# A minibinder against a DUF6894 domain-containing protein from Methylobacteriaceae

Target sequence: MQSRFHFDLENKREAIRDEEGVLAADLACALEQVVSGVEEMRASGELEGAGRGWFLVVRDADGIVRKRVPV

Starting binder: MNSLKDEKDSDNYIRLVVRYQIILMMIYESGDPESSYKALDRLLNNDEALREFMKKHSKPFPFLNEKEIKYIKSTIKQIWKLVEKKLKEEQ

Co-folded model of the target and the binder:
Amino acid sequence: MQSRFHFDLENKREAIRDEEGVLAADLACALEQVVSGVEEMRASGELEGAGRGWFLVVRDADGIVRKRVPV
Amino acid sequence: MNSLKDEKDSDNYIRLVVRYQIILMMIYESGDPESSYKALDRLLNNDEALREFMKKHSKPFPFLNEKEIKYIKSTIKQIWKLVEKKLKEEQ
Repeated sequence: MQSRFHFDLENKREAIRDEEGVLAADLACALEQVVSGVEEMRASGELEGAGRGWFLVVRDADGIVRKRVPV
Repeated sequence: MNSLKDEKDSDNYIRLVVRYQIILMMIYESGDPESSYKALDRLLNNDEALREFMKKHSKPFPFLNEKEIKYIKSTIKQIWKLVEKKLKEEQ
């Protein structure tokens, strides 16, 4: 029932790969937590000073991009 | 009997992963590469330094399990390698 998802960071020049990934119940659950996690950090001010142009990229086990969330 | 993972535990783990990916990206982009390299190297080689780093940056997650700690260390090592490559290219 679970699927593995990877939470990479990318900009136009480079990537920071999430090599291990995380097992989640499904894509919708994974995406909800990604969006919630980024917005929690934004609301707390923890994203101040973050570089421009970075995206959190959610990939499935086959390497297919399912979502890109701006950081 | 097989233990099924609690969906809530999976949700917390994803949030932790997202958090540390972003924090470590910010370290990767900040300062000069030599300073970043030394900071990351210290985290990889000093258990107390790593514990303090995680306590500072895991405030929503006051108790980290072994799987979570292993994940954080793996990400630190990946970024350490990226910074090391930058330093070698600059020489």

All structures and outcomes here come from computed models of the interface, and no affinity was measured.

## Helix 1 and the target surface from Trp54 to Glu40

The first mutant combined M25L, E29L and L82M, and the modelled interface was essentially unchanged, so the starting design remained the parent. Leu25 kept the target's Leu9 and Trp54 but lost Ile16, which Met82 now packed against from helix 4. Leu29 removed a like-charge approach to the target's Glu14, at the price of a hydrogen bond to Trp54. Gains and losses may have cancelled.

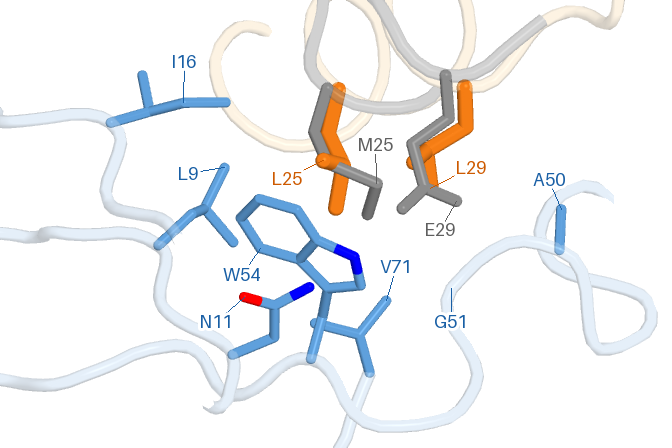
M25L and E29L near the target's Leu9, Ile16 and Trp54, with old side chains gray, new ones orange and target residues blue. Only one of the repeated predictions is pictured each time, with dashes for its possible hydrogen bonds; a bond that most other predictions lack is treated as absent in the text.

With S10N, R19K and L82D, the modelled interface deteriorated. Asn10 lost the hydrogen bond that serine had made to the target's Leu23 backbone. Lys19 stayed against the target's Met41 but switched its salt bridge from Glu46 to Glu40, while Asp82 found no stable partner.

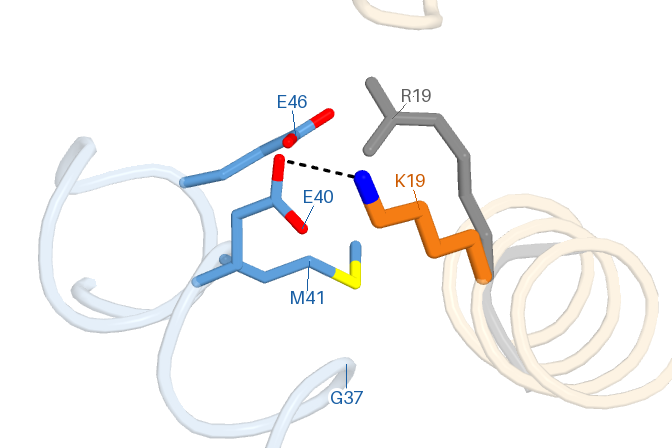
R19K beside the target's Glu40, Met41 and Glu46.

V18I, M26I and E29Q together made no appreciable difference to the calculation and were not kept. Ile18 added the target's Phe7 and Gly37 to valine's contacts with Val34 and Leu56, and Ile26 lay on Ala50 as methionine had. Gln29 kept the hydrogen bond to the target's Trp54 and added one to the Ala50 backbone. These extra contacts brought no net benefit, for no obvious reason.

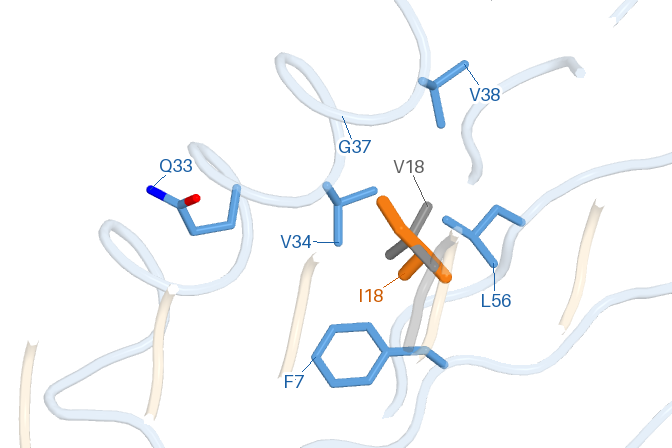
V18I among the target's Phe7, Val34, Gly37 and Leu56.

The calculation strongly disfavored E7K, I22S and Q78E. Serine, small and polar, still touched the target's Met41 but no longer reached Val71, and Lys7 came away from Ala25. Glu78 exchanged a hydrogen bond to the target's Arg17 backbone for a probably repulsive approach to Glu19. Any of these could have contributed.

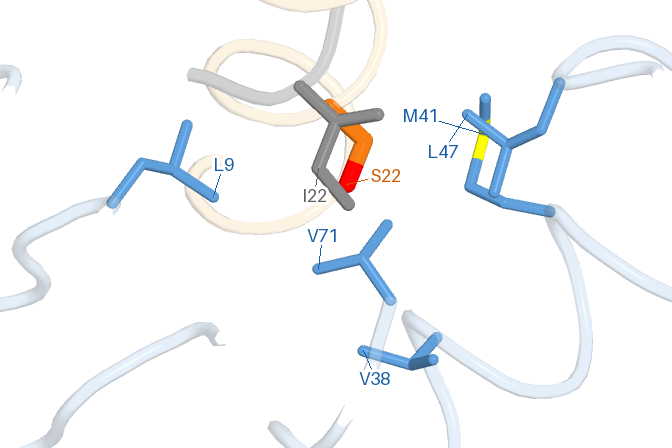
I22S facing the target's Leu9, Met41 and Val71.

A mutant carrying R15F, E29V and I79G also deteriorated sharply in the model. Phe15 lay along the target's Ser36, Gly37 and Glu40, but could not replace arginine's salt bridge to Glu40. Val29 gave up the hydrogen bond to the target's Trp54, and Gly79 had no side chain to cover Ile16.

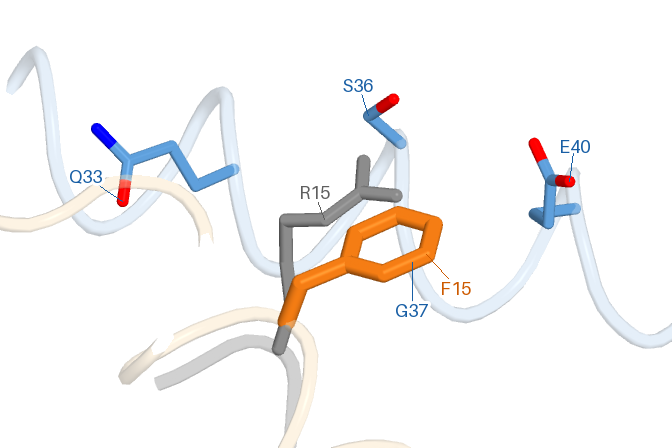
R15F alongside the target's Gln33, Ser36, Gly37 and Glu40.

## The middle of helix 1 and the flanking helix 4

V18I, L82M and K85R improved the modelled interface, and this mutant became the parent. Ile18 again extended to the target's Phe7 and Gly37, and Met82 packed on Ile16, which leucine had only grazed. The binder's Tyr71 gained contacts with the target's Gly21 and Val22, whereas Arg85, like the lysine before it, made no lasting contact. Better hydrophobic filling is a plausible explanation, but V18I and L82M had each appeared in a neutral mutant, so neither can take the credit alone.

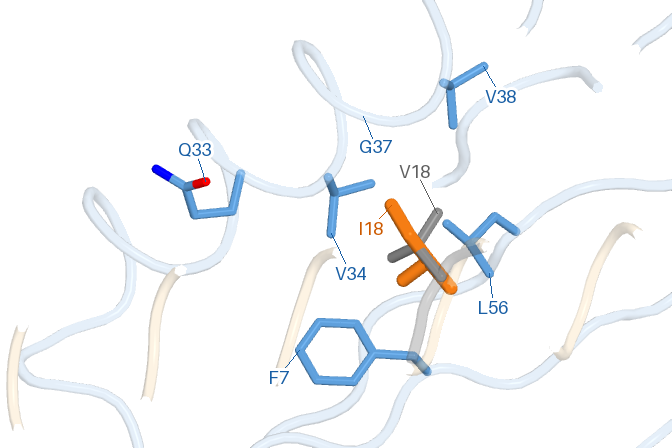
V18I in the patch formed by the target's Phe7, Val34, Gly37 and Leu56.

On this new parent, R15T, R19K and I22G were heavily disfavored. Thr15 hydrogen-bonded to the target's Gln33, but the salt bridges to Glu40 and Glu46 both disappeared as Lys19 disengaged. Gly22 all but abandoned the surface that isoleucine had covered on the target's Leu9, Met41 and Val71.

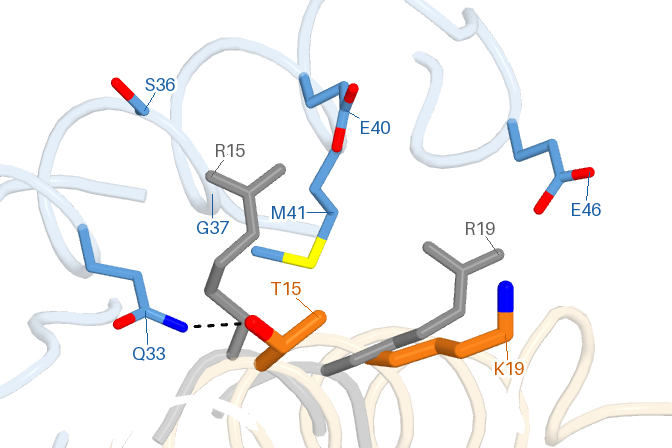
R15T and R19K opposite the target's Gln33, Glu40, Met41 and Glu46.

The model deteriorated with I14V, K67Q and M82V. Val14, a methylene shorter than isoleucine, held the target's Phe7 and Gln33 but lost Val22 and Ala30, and Val82 fell short of Ile16. Since the binder's Lys67 had scarcely been in contact, the reduced hydrophobic reach seems the likelier cause.

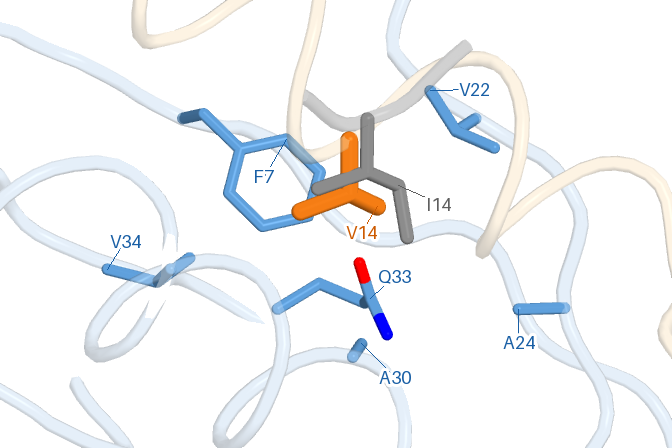
I14V among the target's Phe7, Val22, Ala30 and Gln33.

I18K, R19K and K86P were strongly disfavored, and the complex could no longer be modelled reliably. With no new contacts to read, the explanation rests on the parent. Lys18 would bring a charge into the nonpolar patch around the target's Phe7, Val34 and Leu56, Lys19 might miss Glu46, and Pro86 could distort helix 4.

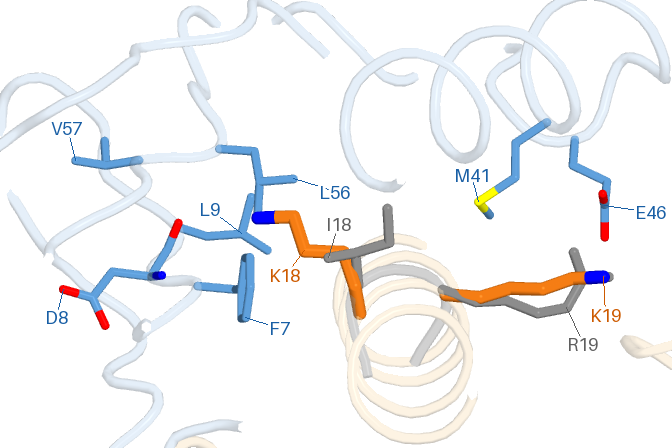
I18K and R19K laid onto the parent's pose, near the target's Phe7, Leu56, Met41 and Glu46.

## The target's Phe7 strand and the Met41 patch

Q21E, Y28L and Q78Y caused a large deterioration, leaving the binder's placement uncertain. In the parent, Gln21 hydrogen-bonded to the target's Phe7 backbone, Tyr28 to the Glu14 side chain and Gln78 to the Arg17 backbone. Glutamate lacks glutamine's amide donor, leucine has no hydroxyl, and tyrosine has a very different reach, so each of these bonds was probably at risk.

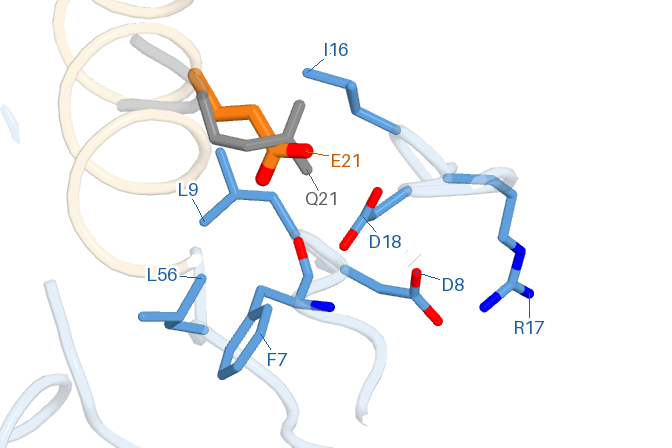
Q21E laid onto the parent's pose, beside the target's Phe7, Leu9 and Ile16.

The calculation went heavily against R15K, R19E and I22L, again without a dependable binding mode. Glu19 would put a negative charge where the binder's arginine had paired with the target's Glu46. That reversal is the obvious suspect, although the milder replacements at positions 15 and 22 cannot be cleared.

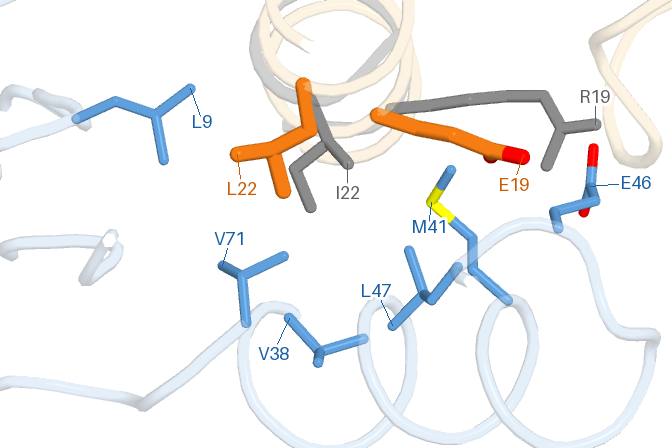
I22L and R19E laid onto the parent's pose, near the target's Met41, Glu46 and Val71.

Y13H, R15Q and I22G were disfavored too. His13 kept tyrosine's contact with the target's Val22, and Gln15 hydrogen-bonded to Gln33 but lost the Glu40 salt bridge. Gly22 again left the target's Met41 patch nearly bare. The decline was smaller than in the earlier I22G mutant, perhaps because the binder retained Arg19, though other residues differed as well.

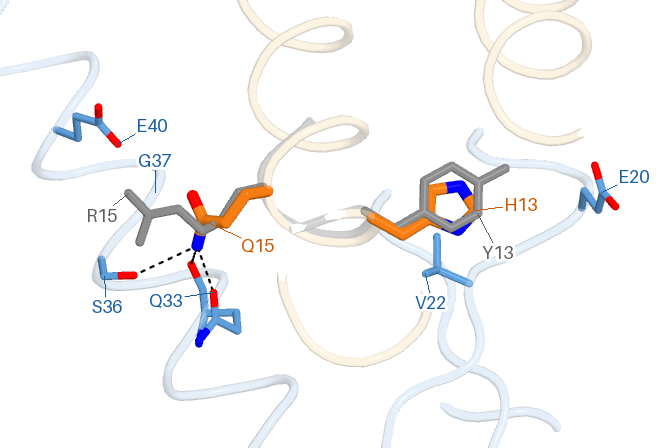
R15Q and Y13H near the target's Gln33, Glu40 and Val22.

With Y13V, Q21E and I79A, the modelled interface deteriorated severely and no clear arrangement emerged. Val13 and Ala79 would offer less surface to the target's Val22 and Ile16, respectively. Glu21 would again set a carboxylate against the target's Phe7 backbone, which may matter given that both Q21E mutants fared so poorly.

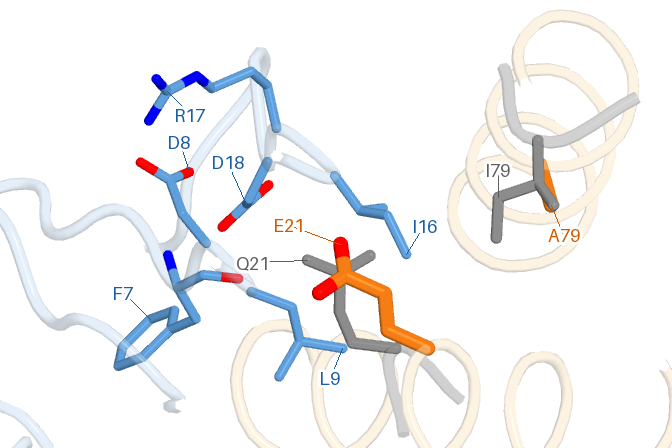
Q21E and I79A laid onto the parent's pose, near the target's Phe7, Leu9 and Ile16.

I18Y, Q21A and Y71E were likewise strongly disfavored and gave no trustworthy complex. Tyrosine may be too bulky for the space between the target's Val34 and Leu56, and Ala21 could not supply the side-chain hydrogen bond to Phe7. The binder's Glu71 would face the target's acidic Asp18 and Glu20, where tyrosine had packed.

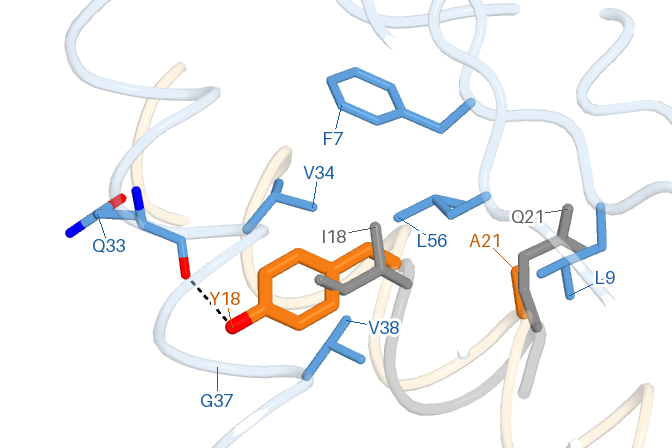
I18Y and Q21A near the target's Phe7, Leu9, Val34 and Leu56.

## The target's acidic edge and the binder's N terminus

R15E, I22L and Y71R brought a steep deterioration, with the binder's position unresolved. Glu15 would be expected to repel the target's Glu40, its former salt-bridge partner. Arg71 might suit the nearby acidic residues of the target but would sacrifice the ring packed on Gly21 and Val22. The effect of I22L could not be separated from these.

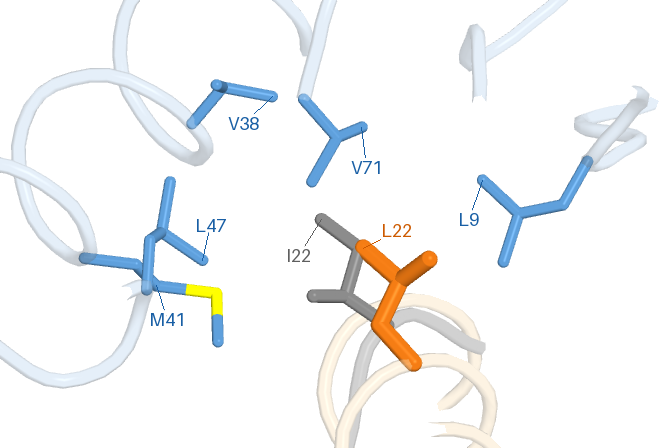
I22L laid onto the parent's pose, among the target's Leu9, Met41, Leu47 and Val71.

N2F, D11K and M26R were favored by the calculation and were carried forward. Where asparagine had made no steady contact, Phe2 packed against the target's Gln2, Leu23, Ala24 and Ala25. Lys11 kept the target's Gln33 and added Cys29. Methionine at position 26 had simply rested on the target's Leu47 and Ala50; arginine stayed on Leu47 and hydrogen-bonded to the backbone of Glu46, Leu47, Glu48 and Ala50. A guanidinium group is well suited to a loop's exposed carbonyls. The gains at both ends of helix 1 apparently outweighed the binder's Tyr71 losing the target's Asp18 and Glu20, though no replacement was tested alone.

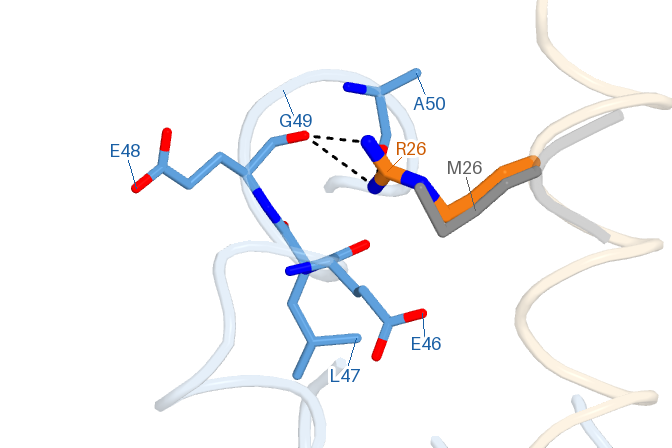
M26R against the target's loop from Glu46 to Ala50.

## The whole interface

That last mutant was the best design overall, with a confidently modelled interface. It differed from the start by N2F, D11K, V18I, M26R, L82M and K85R.

Final binder: MFSLKDEKDSKNYIRLVIRYQIILMRIYESGDPESSYKALDRLLNNDEALREFMKKHSKPFPFLNEKEIKYIKSTIKQIWKMVERKLKEEQ

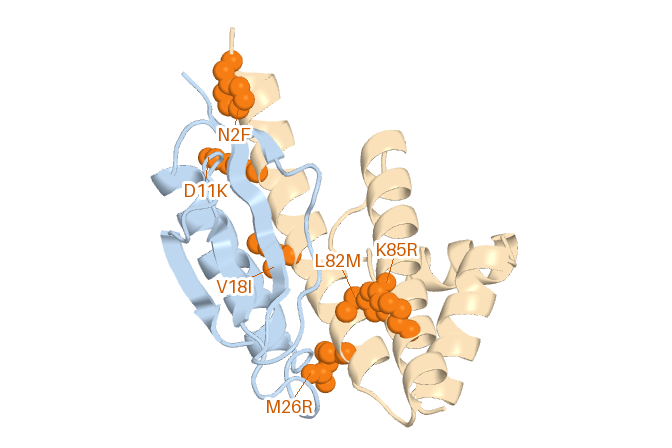
The final complex, with the target pale blue, the binder pale orange and side chains that differ from the start shown as orange spheres.

Because replacements always came in groups, preferences at single positions are inferences. The predictions favor an aliphatic core on binder helix 1: Ile14 against the target's Phe7 and Val22, isoleucine or valine at 18 against Val34 and Leu56, and Ile22 against Leu9, Met41 and Val71. Binder Ile79 and Met82 add cover for the target's Ile16, and an aromatic residue at position 2 can extend the interface over Leu23 to Ala25.

Around that core, the calculation favors binder Arg15 and Arg19 opposite the target's Glu40 and Glu46, with Arg26 addressing the adjoining loop. It also favors keeping binder Ser10, Gln21 and Gln78 for hydrogen bonds to the target backbone. Positions 25 and 29 appeared more tolerant. What the predictions advise against is shrinking binder residues 14, 22 or 79, putting a charge or a large ring at 18, substituting lysine for Arg19, and introducing acidic side chains at 15, 19, 21, 71 or 78.